The target is a DUF59 domain-containing protein from Actinomadura sp. KC216.

Target sequence: MTRESVLETLRDCYDPEIPVNVVDLGLVHDVRVTAGRVRVLMTLTSRFCPMAEHMANEVRERLVALDGVAGAEVELVWDPPWTPARMTDAGRRELGMK

Starting minibinder: RLSPAEKIRAAVREVREQNLPSGSLLFPPDDDGVLKIVRLYRDADGEIFLRFLRARLDEPLEAPPFEPVSDDAIADAVRRIER

Co-folded model of the target and the binder:
Amino acid sequence: MTRESVLETLRDCYDPEIPVNVVDLGLVHDVRVTAGRVRVLMTLTSRFCPMAEHMANEVRERLVALDGVAGAEVELVWDPPWTPARMTDAGRRELGMK
Amino acid sequence: RLSPAEKIRAAVREVREQNLPSGSLLFPPDDDGVLKIVRLYRDADGEIFLRFLRARLDEPLEAPPFEPVSDDAIADAVRRIER
Repeated sequence: MTRESVLETLRDCYDPEIPVNVVDLGLVHDVRVTAGRVRVLMTLTSRFCPMAEHMANEVRERLVALDGVAGAEVELVWDPPWTPARMTDAGRRELGMK
Repeated sequence: RLSPAEKIRAAVREVREQNLPSGSLLFPPDDDGVLKIVRLYRDADGEIFLRFLRARLDEPLEAPPFEPVSDDAIADAVRRIER
């Protein structure tokens, strides 16, 4: 289990409010892989999204489905707040931004 | 060609008719590149809410509370889209 394969899995996870994957939105702060345990530190685009817990659970479930993963934790943090400047060029293109 | 109000009403109808938990409408940014989104959410009782989300590139997302869908809520969102 590598950090890169975790990031590839995260590219299949989408923010509940902005339809771009969480990596291209710049929502992923840190990924740690130790002894088959995965910890993801991330944020969402909006602090008061009613889907936040559901999204975090979906990410965790996708991570535990990976070969070699003994457990996964997803921690949502809200500081610093997300801004569109965190997006990759690909994320901005998907939203029609320059 | 649908107006912003017509697009929002169509999205509300789609969320209701297809039992979707949520929906998002992206609107073109103004000259300043401001991200503009109307967000729809359906709660456990089936009631549909909306809010207007706005973000400048270097500023946190403006995320007011969700409000029940109504003609007034839609009109307010349209004014913000067209500002």

All structures here are computed, and every statement about binding comes from a prediction rather than a measurement.

## Mutant 1: R39->E/Y41->S

The first mutant modeled is R39->E/Y41->S, and it appears to impair binding. It reverses a charge and removes an aromatic ring on the binder's second strand. Neither it nor the starting design, which remains the parent, docks reliably, so contacts cannot explain the decline.

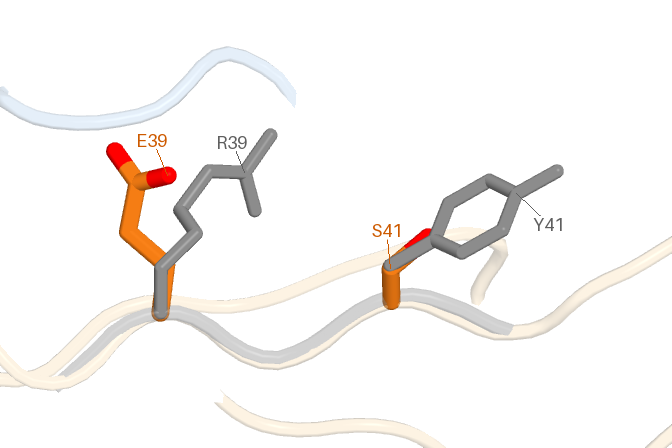
R39->E/Y41->S with the old binder overlaid on the new pose, old side chains gray and new ones orange; target residues, blue in close-ups, are too distant to appear. In every panel, a dashed line is a polar contact in that particular model; the text counts only contacts that most of the models share.

## Mutant 2: L57->V

If we introduce L57->V, predicted binding holds steady. This shortens a hydrophobic loop residue, but with placement still uncertain, it says little about the position. The parent is unchanged.

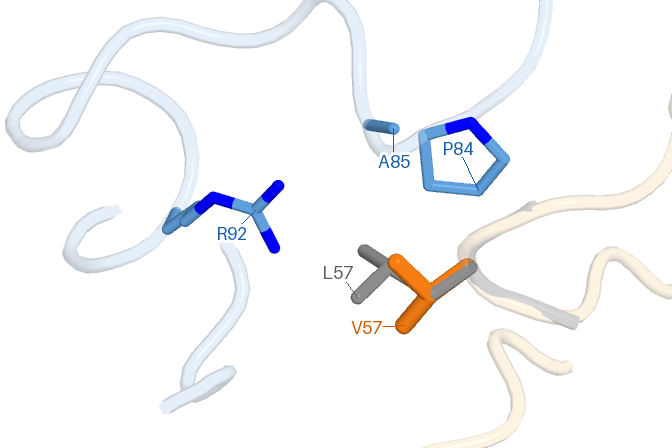
L57->V with target P84, A85 and R92.

## Mutant 3: L53->A

The binding outlook for L53->A is likely neutral. The alanine, on the third strand, only grazes target E17, and the parent offers no dependable pose for comparison. Leucine stays.

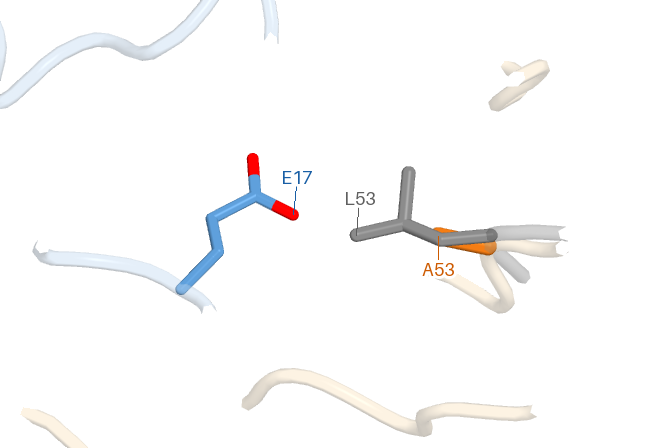
L53->A with target E17.

## Mutant 4: P29->V/L61->F

P29->V/L61->F is predicted to make the binder more potent. A defined pose emerges, with V29 resting against target G96 and M97, and F61 against target I18, T45 and W82. Both loop residues bring nonpolar surface to largely nonpolar patches, though their separate contributions are unknown. This becomes the parent.

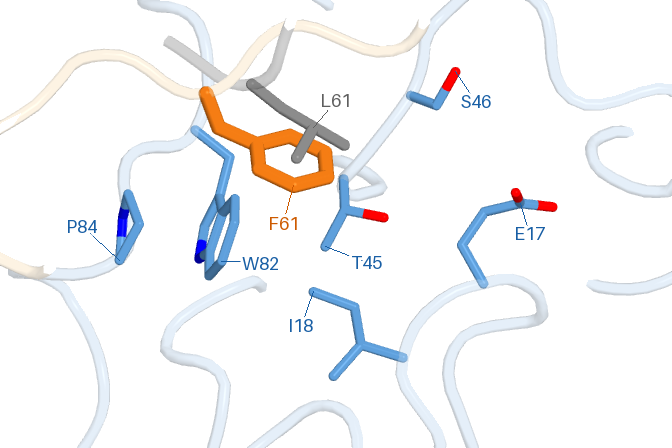
L61->F with target E17, I18, T45, S46, W82 and P84.

## Mutant 5: I37->W

With I37->W, modeled association is disfavored relative to the parent. I37, on the second strand, lies against target I18, and with tryptophan the pose becomes uncertain. The indole is probably too bulky for this spot, and isoleucine is kept.

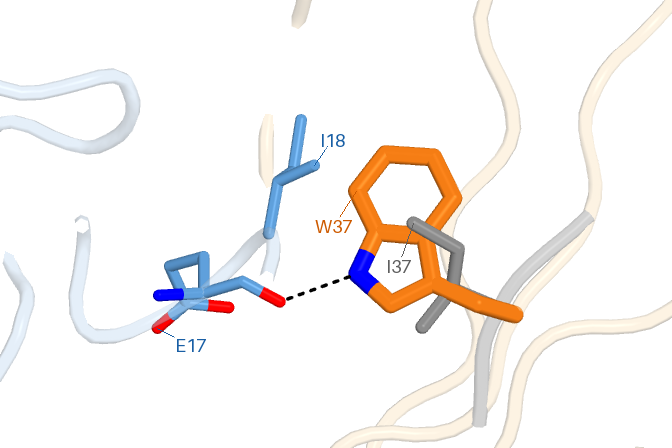
I37->W with target E17 and I18.

## Mutant 6: L26->S/F66->H

Next is L26->S/F66->H, which appears to weaken binding in the model. In the parent, first-strand L26 covers target P19 and loop residue F66 covers target P50. Proline rings offer nonpolar surface, so making either partner more polar could account for the loss of a clear pose. Neither substitution is kept.

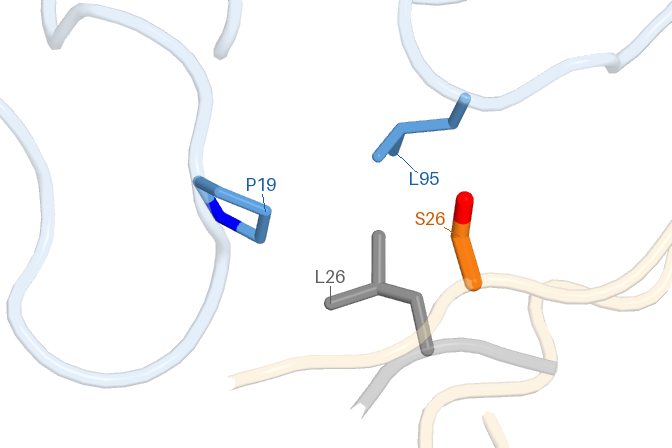
L26->S with target P19 and L95.

## Mutant 7: G33->I

Introduce G33->I, and we expect much looser binding. The parent's loop glycine only brushes target M97, so lost contacts hardly explain why the mutant has no reliable pose. The loop may need glycine's backbone freedom or lack room for a branched side chain. G33 stays.

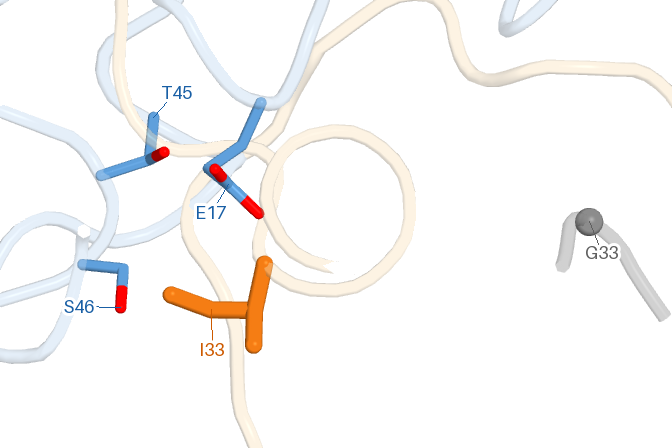
G33->I overlaid on the parent's pose, with target E17, T45 and S46.

## Mutant 8: V29->I

For V29->I, the binding outlook is likely negative. Valine fits against target G96 and M97, yet adding a single carbon leaves the docking uncertain. That suggests a close fit where hydrophobicity alone is not enough, and valine is retained.

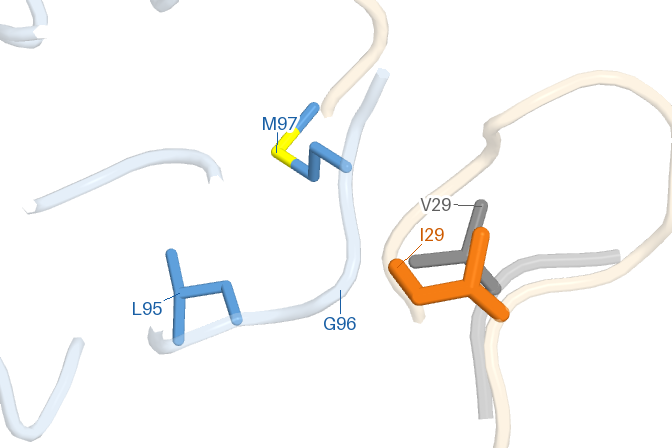
V29->I with target L95, G96 and M97.

## Mutant 9: R39->M/F61->L

R39->M/F61->L renders the binder less potent by prediction. The parent's R39 lies along target E17, forms a salt bridge with it and hydrogen bonds to the backbone of target P16. Methionine can make neither polar interaction, while leucine removes the ring facing target I18, T45 and W82. Either could explain the loss of a settled pose, and the parent stands.

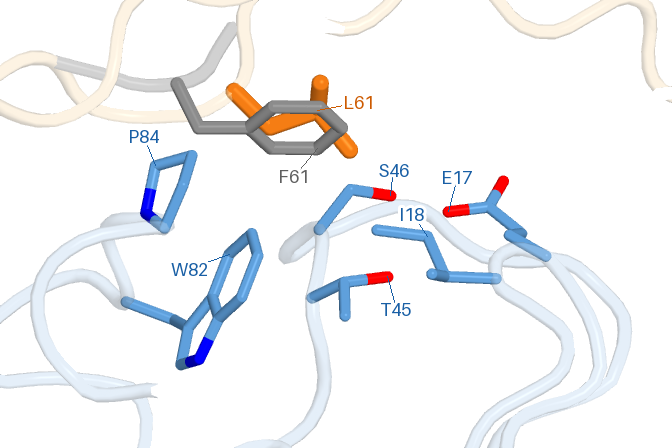
F61->L with target E17, I18, T45, S46, W82 and P84.

## Mutant 10: F66->R

For the binder carrying F66->R, predicted association is strongly disfavored. A charged side chain replaces the ring on target P50, and no convincing pose remains. Together with the histidine mutant, this suggests a need for a nonpolar residue here. We keep the parent.

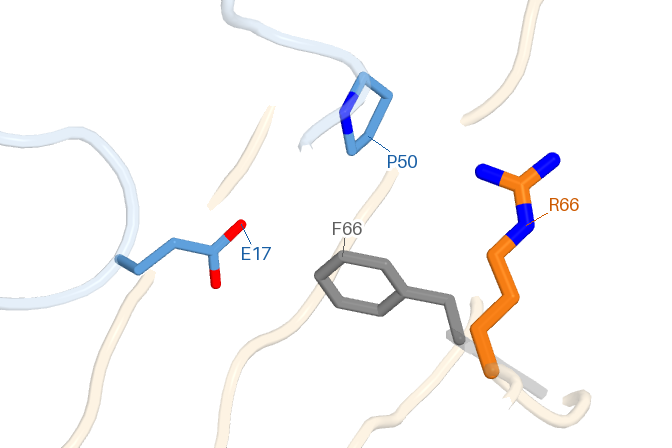
F66->R with target E17 and P50.

## Mutant 11: R39->W

Here we model R39->W, and it appears to enhance binding. The salt bridge to target E17 goes, but tryptophan keeps the hydrogen bond to the P16 backbone and extends the packing from E17 to P16, P50 and M51. Binder P21 also picks up target M51, and binder L53 picks up target E17.

An indole combines a hydrogen bond donor with a broad nonpolar face, which seems to be worth more here than the charge pair. The glutamate and methionine tried earlier lack that donor. W39 is carried forward.

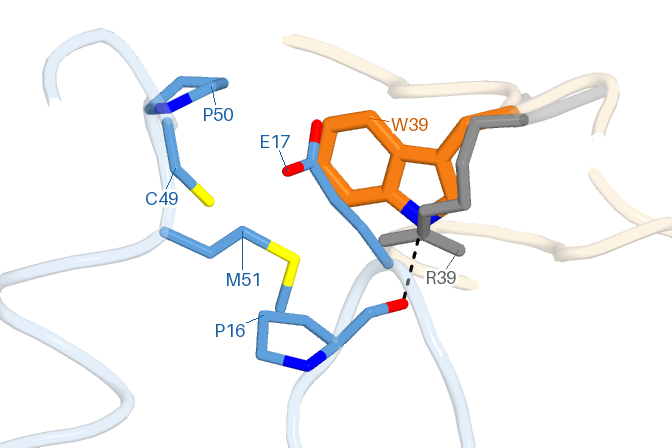
R39->W with target P16, E17, C49, P50 and M51.

## Mutant 12: S22->Y

If we add S22->Y, the prediction is tighter binding. Serine, on the first strand, scarcely reaches target P16 and M51, whereas tyrosine sits against both. Its ring probably covers more of the nonpolar patch that binder W39 also uses. This is the new parent.

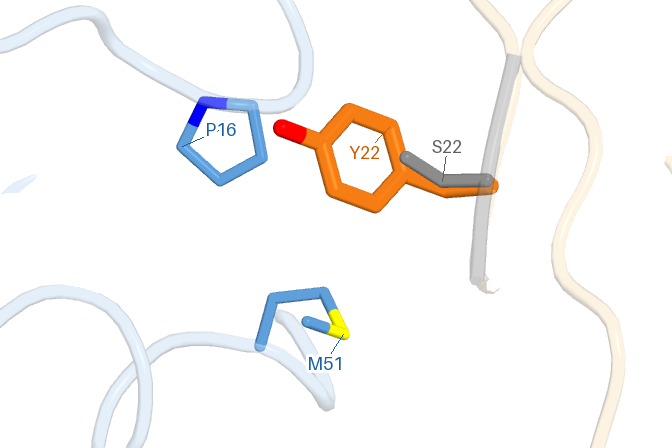
S22->Y with target P16 and M51.

## Mutant 13: R51->P

The binding outlook for R51->P is likely very negative. Binder R51 forms a salt bridge with target E17 and a hydrogen bond with target S46. Proline can supply neither and may also distort the third strand, so the loss of a reliable pose could be chemical or structural. R51 stays.

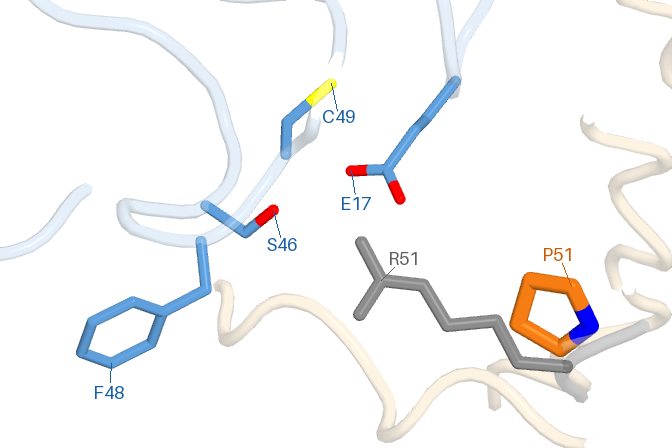
R51->P overlaid on the parent's pose, with target E17, S46, F48 and C49.

## Mutant 14: V29->I/E59->P

V29->I/E59->P is expected to make the binder far less potent, and it has no clear pose. V29->I already did poorly alone, presumably by disturbing the fit at target G96 and M97. E59 has only marginal contact with target T83 and P84, but proline might constrain its loop. The blame cannot be divided, and both are dropped.

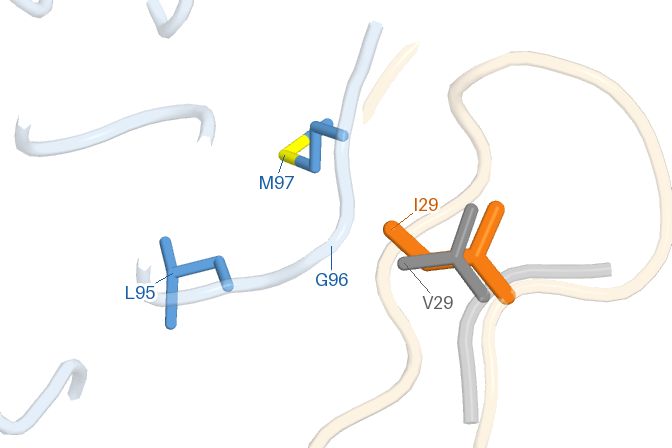
V29->I overlaid on the parent's pose, with target L95, G96 and M97.

## Mutant 15: L26->Y/L57->K

With L26->Y/L57->K, computed association falls far below the parent's. L26 contacts target P19, and L57 nestles against target P84, R92 and M97. Tyrosine may crowd the first site, while lysine brings a positive charge near R92 at the second. Either might unsettle the docking, so both leucines remain.

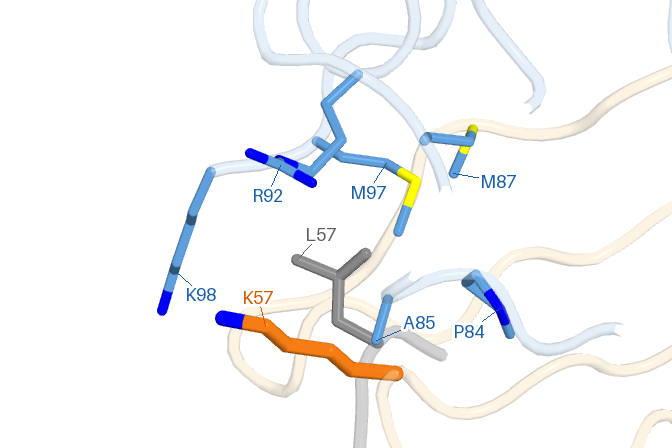
L57->K with target P84, A85, M87, R92, M97 and K98.

## Mutant 16: Y22->L

The substitution modeled now is Y22->L, and it appears to impair binding severely. Without the ring against target P16 and M51, the pose is no longer dependable. Since tyrosine outperforms both serine and leucine, its reach and flat shape probably matter more than hydrophobicity alone. Y22 is kept.

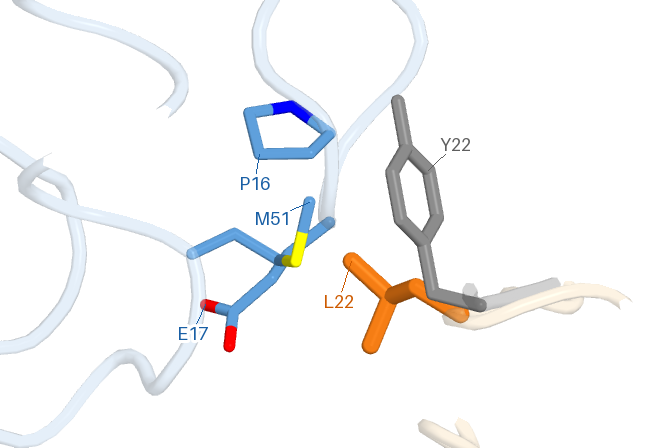
Y22->L with target P16, E17 and M51.

## Mutant 17: L20->P/F66->L

If we introduce L20->P/F66->L, we see much tighter predicted binding. Loop position 20 has no persistent target contact before or after, and L66 meets target P50 just as F66 did. The binder even loses P21's contact with target M51 and R51's hydrogen bond to target S46.

The contacts therefore do not explain the gain. Proline might stiffen its loop, or leucine might fit better, but neither was tested alone. Both go into the new parent.

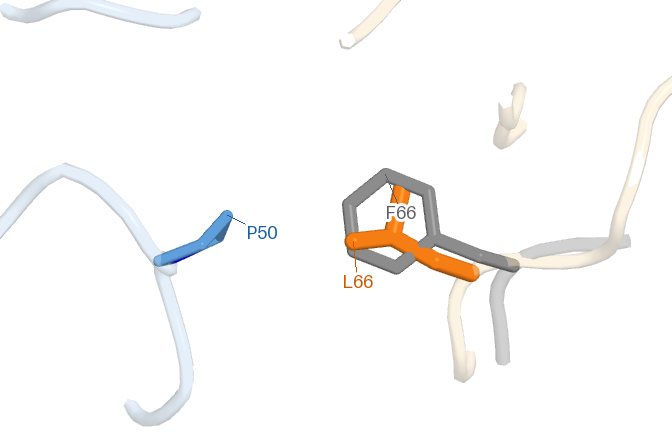
F66->L with target P50.

## Mutant 18: Y22->S/W39->R

For Y22->S/W39->R, the binding outlook is likely very negative. Restoring these starting residues strips both rings from the patch around target P16 and M51, and the pose becomes uncertain. This agrees with the gain each aromatic gave separately, and both stay.

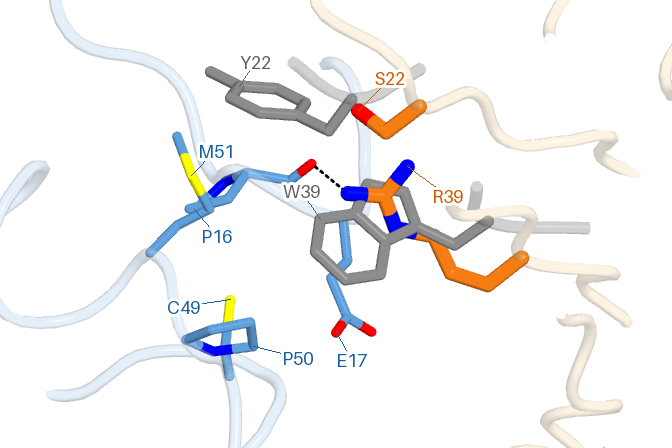
Y22->S/W39->R with target P16, E17, C49, P50 and M51.

## What the target wants

The best design overall is mutant 17, which carries L20->P/S22->Y/P29->V/R39->W/L61->F/F66->L. It is predicted to bind far better than the start, with a confidently modeled interface.

Final sequence: RLSPAEKIRAAVREVREQNPPYGSLLFPVDDDGVLKIVWLYRDADGEIFLRFLRARLDEPFEAPPLEPVSDDAIADAVRRIER

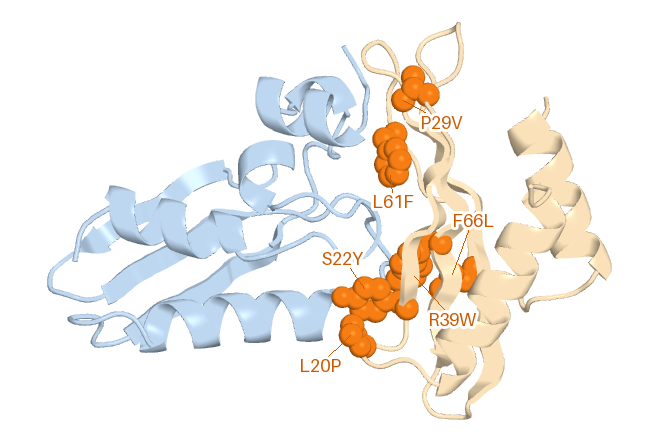
The whole final complex, with the target pale blue, the binder pale orange and side chains that differ from the start as orange spheres.

The predictions favor mostly nonpolar coverage of the target's loops. Target P16, P50 and M51 suit aromatics, namely binder Y22 and W39, with W39 also hydrogen bonding to the P16 backbone. Binder Y41 and L66 add further cover at P50. Target E17 takes a salt bridge from binder R51 and a backbone hydrogen bond from binder S24.

Elsewhere, the favored side chains are mainly compact and aliphatic: binder L26 on target P19, I37 on I18, V29 on G96 and M97, L35 on L95 and M97, and L57 on P84, R92 and M97. Binder F61 spans target I18, T45, W82 and P84, with A63 against S46. L35, S24 and A63 were never varied, and the changes at 20, 26, 41 and 61 came only in pairs, so those preferences are less certain.

The predictions argue against extra bulk at binder positions 29, 33 and 37, a charged or polar residue at 66, proline at 51, and giving up the rings at 22 and 39.